# Side-chain preferences of a helical minibinder against a phage tail assembly protein

## The target surface

The binder covers a surface built from two parts of the target, a phage tail assembly protein from the Terrabacteria group. One part is helical and mixes aliphatic side chains with arginines and glutamates. The other consists mainly of strands and loops near the C-terminus. The binder is an 80-residue miniprotein with three helices.

Target sequence: MLATEVPFTLPRGVLDSSGALHRDGVMRLATARDEIEPLRDPAVRANGAYLSVLLLARTVVRVGGIEPVTPEILENMFAVDFDHLQRLYERLNASGEVVGTVTCPGCGDAFDVDLSAIEDGGLGG

Starting binder sequence: MSELAKSAIRAENIFRHLLENYRRMSKDEFRRNVDEAADVFEDFVDKAEEKPEPSERDRELMEFMRILLRALYKLVMLAR

The predicted pose of the binder on its target:
Amino acid sequence: MLATEVPFTLPRGVLDSSGALHRDGVMRLATARDEIEPLRDPAVRANGAYLSVLLLARTVVRVGGIEPVTPEILENMFAVDFDHLQRLYERLNASGEVVGTVTCPGCGDAFDVDLSAIEDGGLGG
Amino acid sequence: MSELAKSAIRAENIFRHLLENYRRMSKDEFRRNVDEAADVFEDFVDKAEEKPEPSERDRELMEFMRILLRALYKLVMLAR
Repeated sequence: MLATEVPFTLPRGVLDSSGALHRDGVMRLATARDEIEPLRDPAVRANGAYLSVLLLARTVVRVGGIEPVTPEILENMFAVDFDHLQRLYERLNASGEVVGTVTCPGCGDAFDVDLSAIEDGGLGG
Repeated sequence: MSELAKSAIRAENIFRHLLENYRRMSKDEFRRNVDEAADVFEDFVDKAEEKPEPSERDRELMEFMRILLRALYKLVMLAR
């Protein structure tokens, strides 16, 4: 069993109701179910970008004394903090590129995946 | 061919269809295909959990499915 949690420090932090600022937190490794279930969520069907909110809500264990970290908390974070968590999630869970040749072990067929163009498509303007 | 391998082939076929066609699919068609893929991934996980001692082949299929799920994720986030 590998270590599955990683500490982080947010660039700006989350303010709680007492006015205390929480910057330090912990993210855990996502399970397959963590990544499957948000695909079915009605909010994601309406807006694919909400997928990131649901993933982070499942995997950010706490931010300071804030536990659990709900979708509402994530929606109201500073954008730079949210982006920081998104990048951490990708490093922790994806480890690598989704670009290049993927070989299916079941049939042995290889196919090329190039998602870099997809990631830039919304920003091309 | 094992049940895990069959599920992996189904997931690959759905993903390949989505990747090739997402720009010209209707939103409803795109969502139906994503739902179908999610069903296949969920079934795969259920079957994989039934194996207390997965073989090396089973582990390769699990890693492939993880890669494929991540690729689907990026597609869903971008294609909306």

All structures and binding outcomes described here come from computation rather than experiment. Each trial makes one mutation in the template, meaning the best design so far, and is judged against it. Mutations always refer to the binder.

## The cysteine-bearing loop and the interface margins

In trial 1, Glu12Met is predicted to be an improvement. Glu12, on binder helix 1, lies against target Cys104 and Phe111. Methionine keeps these contacts and also reaches target Asp109. A plausible inference is that an uncharged, flexible chain suits this largely nonpolar patch better than a carboxylate, particularly with an acidic target residue nearby. Met12 is carried forward in the new template.

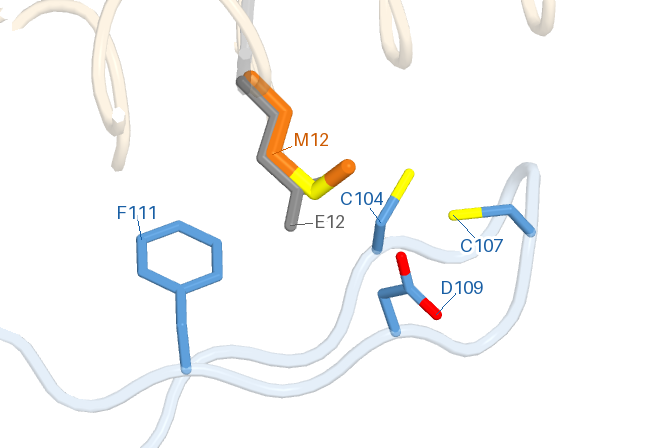
Glu12Met beside target Cys104, Cys107, Asp109 and Phe111, with the old side chain in gray, the new one in orange and target residues in blue. Each close-up shows one of several predicted models, with close polar atoms joined by dashes; the text goes by what most predictions agree on, which may be fewer bonds.

Once Glu49Ile is made in trial 2, the binder is expected to grip the target more loosely than the template does. Glu49, on binder helix 2, forms a salt bridge with target Arg33, which isoleucine only grazes. Binder Val45 also loses contact with that arginine, and binder Ala38 loses its backbone hydrogen bond to target Arg40. The charge pair probably helps seat this helix, and Glu49 stays.

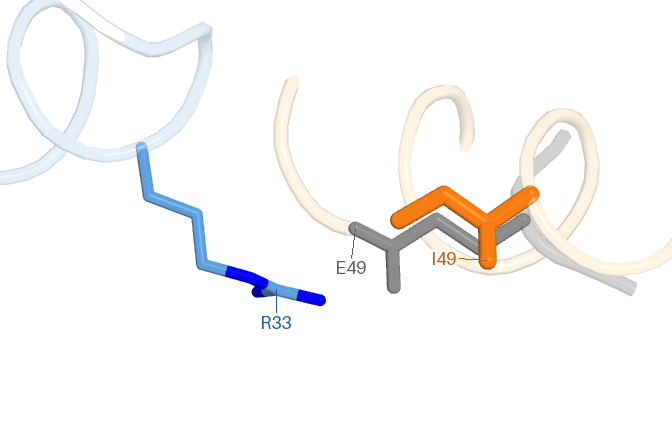
Glu49Ile with target Arg33.

Trial 3, Lys27Arg, reads as a non-event for predicted binding. Lys27, on binder helix 2, has no steady partner on the target, and arginine merely brushes Leu123 and Gly125 at the target's C-terminus. The exchange preserves the charge and seems to add too little contact to matter. The template is unchanged.

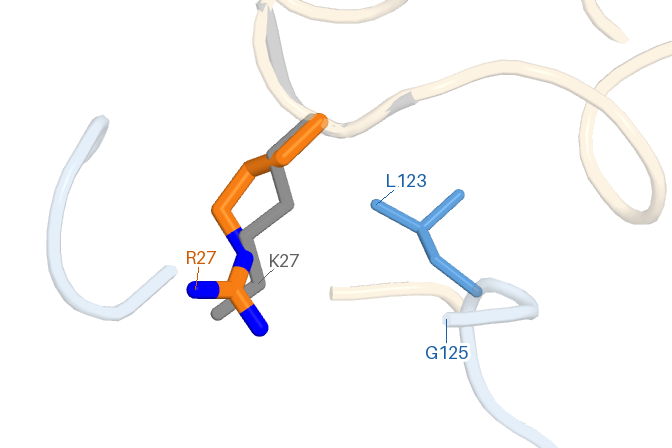
Lys27Arg with target Leu123 and Gly125.

If Ala71Met is made, as in trial 4, the binder is predicted to bind worse. Ala71, on binder helix 3, rests against target Val98. Methionine instead reaches target Val102, Val113 and Leu115, while binder Leu69 loses contact with target Ile36. Although the new neighbors are hydrophobic, the longer side chain may disturb how the rest of the helix fits. Alanine is retained.

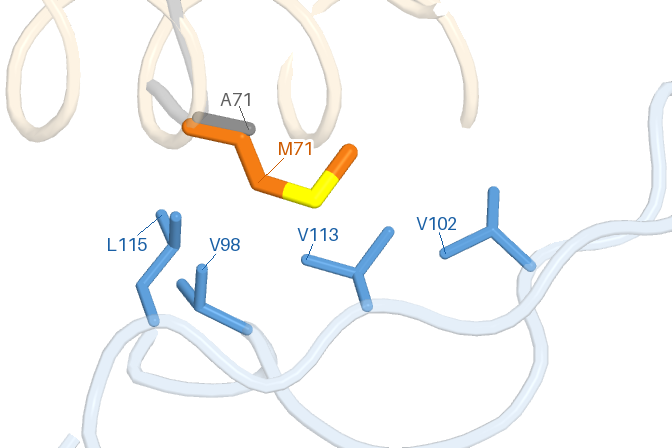
Ala71Met among target Val98, Val102, Val113 and Leu115.

## The helical face of the target

In trial 5, Phe41Val likely makes the design a looser binder than the template, according to the model. Both side chains touch target Ile36 from binder helix 2, but the surroundings rearrange. Binder Glu42, Leu69 and Leu72 gain contacts with target Ile36, Ala32 and Leu39, respectively, while binder Ala38 no longer rests against target Arg40. These mixed changes do not clearly explain the loss. Phe41 remains.

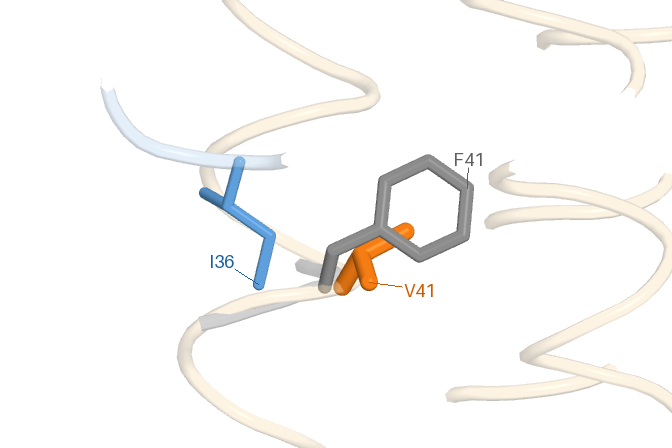
Phe41Val with target Ile36.

The computed effect of Ala38Tyr, in trial 6, is strongly unfavorable for binding. Ala38, on binder helix 2, sits against target Leu39 and Arg40 and makes a backbone hydrogen bond to the latter. Tyrosine contacts target Leu39 and Arg45 instead. Binder Arg31 and Val34 lose their packing against target Arg45 and Leu39, respectively, and binder Asp35 loses its salt bridge to that arginine.

New salt bridges from binder Asp39 and Glu42 to target Arg45, and a contact from binder Phe41 to target Leu39, do not make up the difference. The ring appears too large for such a close approach, forcing the helix into a different pose. The template keeps alanine.

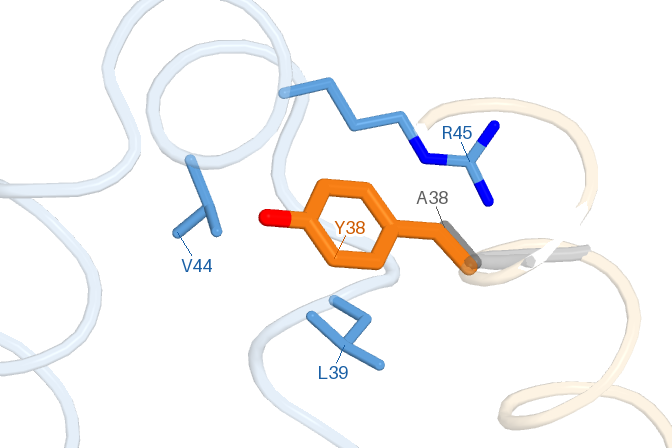
Ala38Tyr with target Leu39, Val44 and Arg45, the old binder superimposed on the new pose.

Trial 7, Leu69Asp, amounts to a predicted setback. Leu69, on binder helix 3, lies against target Glu35 and Ile36. Aspartate gives up this packing and brings a negative charge close to the glutamate, so both lost nonpolar contact and repulsion may contribute. Elsewhere, binder Tyr22 gains contact with target Leu123, and the backbone hydrogen bond from binder Ala38 to target Arg40 disappears. The mutation is not kept.

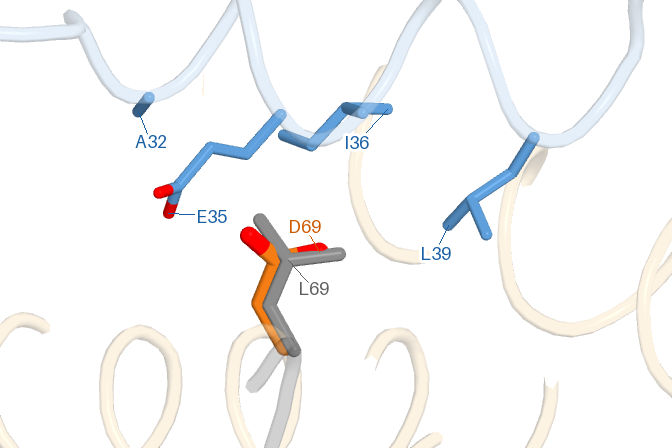
Leu69Asp among target Ala32, Glu35, Ile36 and Leu39.

With Asp46Trp in place in trial 8, the modelled grip is looser than the template's. Asp46, on binder helix 2, forms a salt bridge with target Arg33, whereas tryptophan finds no stable contact despite its size. As at binder position 49, the result suggests that this arginine is better served by an acid than by a hydrophobic side chain. Asp46 is retained.

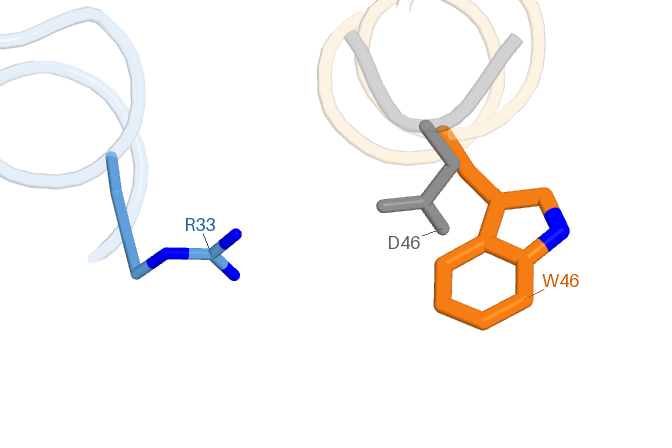
Asp46Trp with target Arg33.

Tyr73Val, in trial 9, emerges as a large gain for predicted binding. Tyr73, on binder helix 3, contacts target Leu51 and Leu55, and valine keeps only the Leu51 contact. Its neighbors, however, engage further: binder Leu69 reaches target Ala32, binder Val76 reaches target Leu39, and binder Met77 reaches target Ser52. Removing the bulky ring probably lets the helix settle more closely onto the target. Val73 joins Met12 in the template.

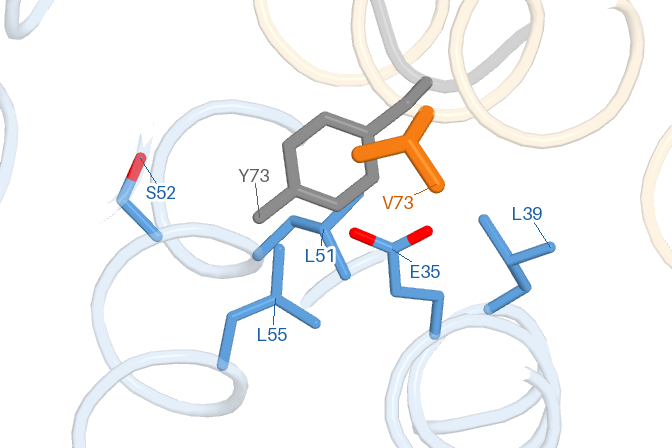
Tyr73Val among target Glu35, Leu39, Leu51, Ser52 and Leu55.

## The polar rim along binder helix 3

If Leu78Lys is introduced, as in trial 10, the binder is expected to bind about equally well. Leu78, near the end of binder helix 3, touches target Ile118. Lysine preserves that contact and adds packing and a salt bridge with target Glu119. The new charge pair brings no clear benefit, perhaps because water competes for both charges at this edge. The template retains leucine.

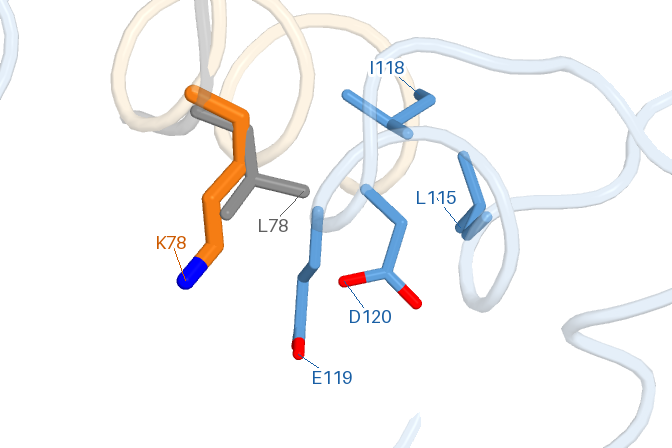
Leu78Lys with target Leu115, Ile118, Glu119 and Asp120.

In trial 11, Arg70Tyr leaves predicted binding neither tighter nor looser. Binder Arg70 lies against target Asn93 and donates a hydrogen bond to its backbone. Tyrosine instead forms a hydrogen bond with target Glu90 and rests against that residue and target Ala94 and Ser95. One set of interactions apparently substitutes for the other, and Arg70 stays.

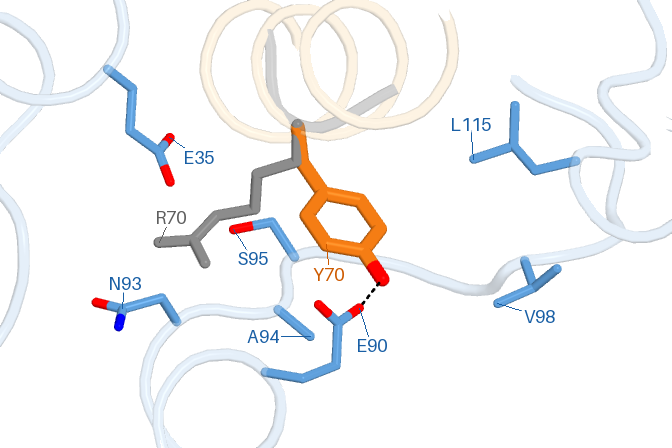
Arg70Tyr with target residues including Glu90, Asn93, Ala94 and Ser95.

## The contact with target Ile36

The computed effect of Phe41Asp, in trial 12, is neutral for binding. Aspartate still touches target Ile36, as phenylalanine does, while binder Phe64 loses contact with target Phe111. A carboxylate is ordinarily a poor partner for isoleucine, and the contacts do not explain why it is tolerated when valine, tested on an earlier template, is not. Phe41 is kept.

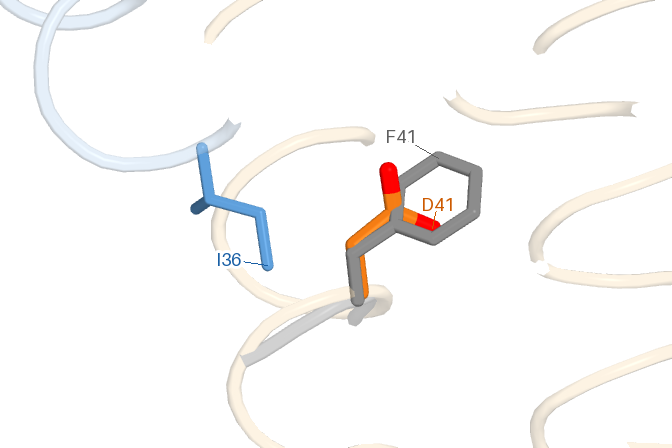
Phe41Asp with target Ile36.

Trial 13, Phe41His, is in sum a neutral change in the prediction. Histidine maintains the contact with target Ile36. Binder Lys27 gains a hydrogen bond to the backbone of target Ala46, while binder Arg57 loses its bond to the backbone of target Pro105. Taken together, the variants at binder position 41 follow no simple rule of size or hydrophobicity. The template is unchanged.

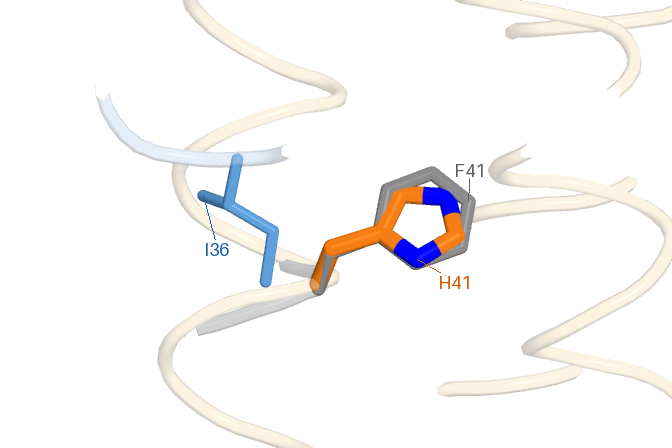
Phe41His with target Ile36.

## The C-terminal strands and loops

Once Met12Lys is made in trial 14, the binder is predicted to hold the target about as tightly as the template does. In this template, Met12 contacts target Cys104, Cys107, Asp109 and Phe111. Lysine keeps all but Cys107 and forms a salt bridge with the aspartate. Methionine and lysine both offer a long chain without a negative charge, which may be what distinguishes them from the starting glutamate. Met12 remains.

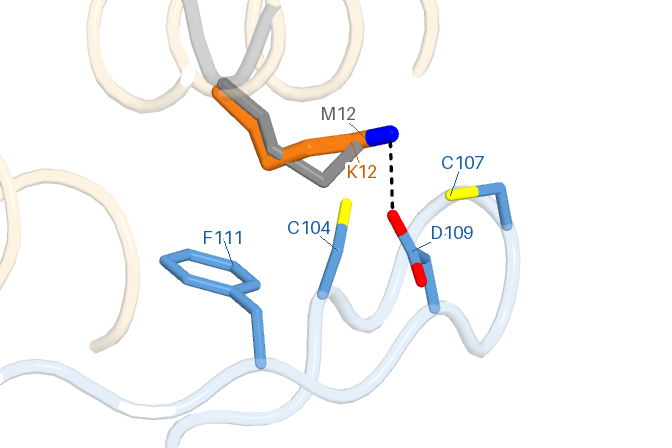
Met12Lys beside target Cys104, Cys107, Asp109 and Phe111.

Arg57Lys, in trial 15, appears inconsequential for modelled binding. Arg57, early in binder helix 3, donates a hydrogen bond to the backbone of target Pro105. Lysine does the same and also leans against the proline. Either long, basic side chain seems adequate as the donor, and arginine is retained.

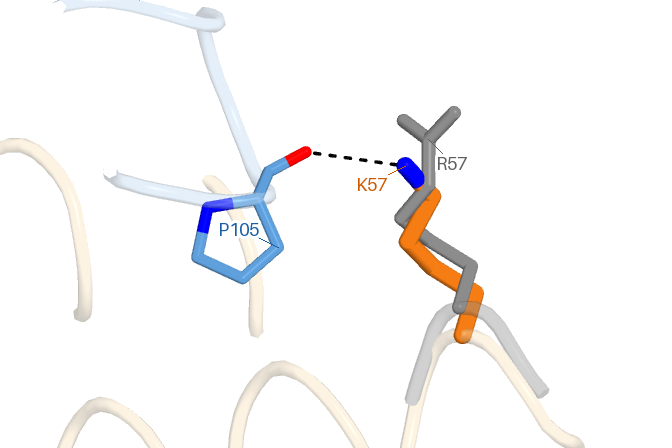
Arg57Lys with target Pro105.

If Leu19Ile is made, as in trial 16, the design is expected to bind as well as before. Leu19, on binder helix 1, makes only glancing contact with target Asp112, Leu115 and Ile118, and isoleucine just skims Leu115. Exchanging isomers so peripheral to the interface presumably changes little. Leucine stays.

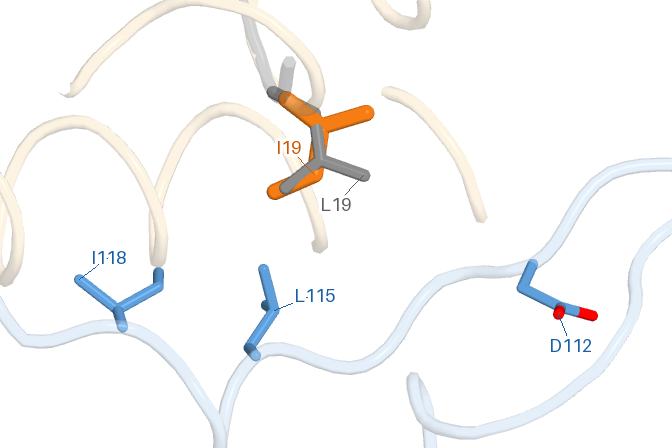
Leu19Ile with target Asp112, Leu115 and Ile118.

## The leucine patch and neighboring charges

In trial 17, Val73Gly yields a binder predicted to be neither tighter nor looser than the template. Binder Val73 rests against target Leu51, which glycine hardly reaches, and binder Phe30 gains contact with target Leu123. That the side chain can be removed altogether suggests that valine's advantage over tyrosine comes mainly from relief of crowding. Val73 is kept.

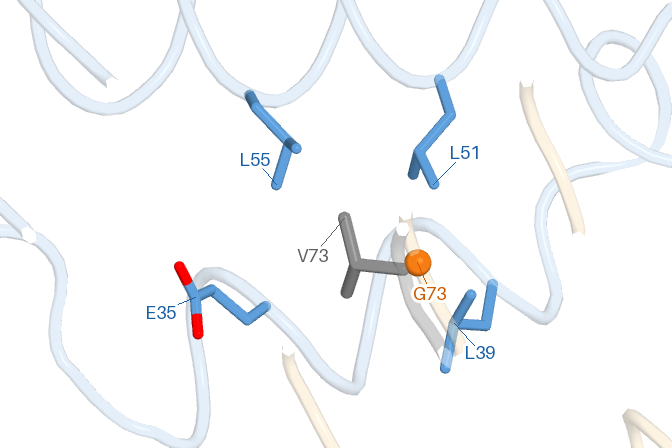
Val73Gly among target Glu35, Leu39, Leu51 and Leu55.

The modelled effect of Arg70Lys, in trial 18, is neutral. Lysine keeps the hydrogen bond to the backbone of target Asn93, gives up arginine's packing against that residue, and adds a salt bridge with target Glu35. Together with the tyrosine variant, this suggests that the site offers alternative polar partners of similar value. Arg70 remains.

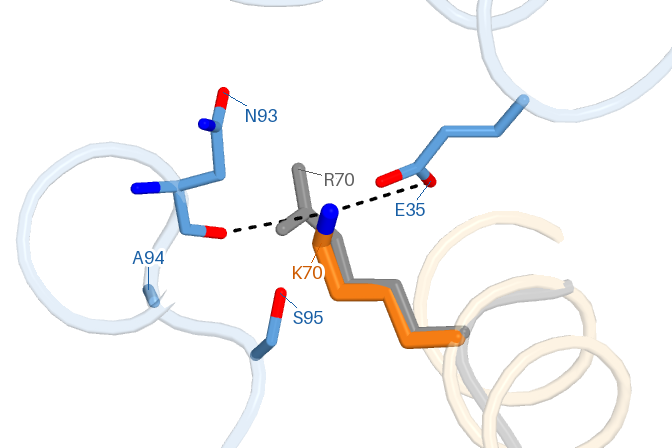
Arg70Lys with target Glu35, Asn93, Ala94 and Ser95.

Trial 19, Glu49Asp, amounts to a neutral change in predicted binding. The shorter acid preserves the salt bridge with target Arg33, and binder Lys27 gains a hydrogen bond to the backbone of target Ala46. Set beside the isoleucine variant, this implies that charge matters more here than exact length. The template keeps Glu49.

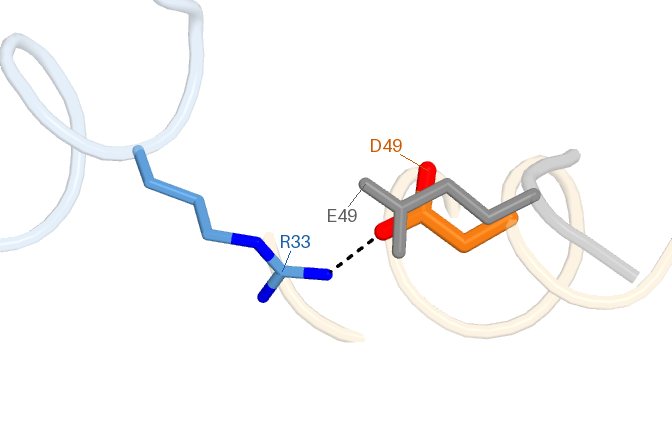
Glu49Asp with target Arg33.

## The interface as a whole

The best design is Glu12Met/Tyr73Val. It is predicted to bind far better than the starting design, and its interface is modelled with confidence.

Final binder sequence: MSELAKSAIRAMNIFRHLLENYRRMSKDEFRRNVDEAADVFEDFVDKAEEKPEPSERDRELMEFMRILLRALVKLVMLAR

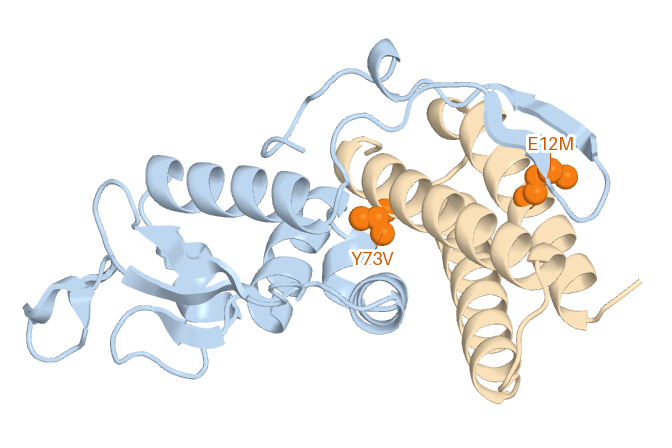
The final complex, with the target in pale blue, the binder in pale orange and the side chains that differ from the start as orange spheres.

On the target's helical face, the predictions favor acidic side chains at binder positions 46 and 49, opposite target Arg33, with either acid serving at 49. They also favor a nonpolar residue such as leucine at binder position 69 and small residues at 38, 71 and 73, where the binder helices appear to need a close approach. At the cysteine-bearing loop, they favor a long side chain without negative charge at binder position 12, either methionine or lysine.

Other contacts carry the modelled interface but are untested by mutation. Binder Asp39 and Glu42 pair with target Arg40, binder Phe15 and Phe64 cover target Phe111, and binder Val76 and Met77 cover target Leu51. Binder positions 19, 27, 57, 70 and 78 tolerate the substitutions tried without clear gain, even where a salt bridge is added.

The predictions argue against hydrophobic replacements for the acids facing target Arg33, acids at binder positions 12 and 69, and valine at 41. They also disfavor methionine at binder position 71 and, most strongly, the bulky ring of tyrosine at 38 or 73.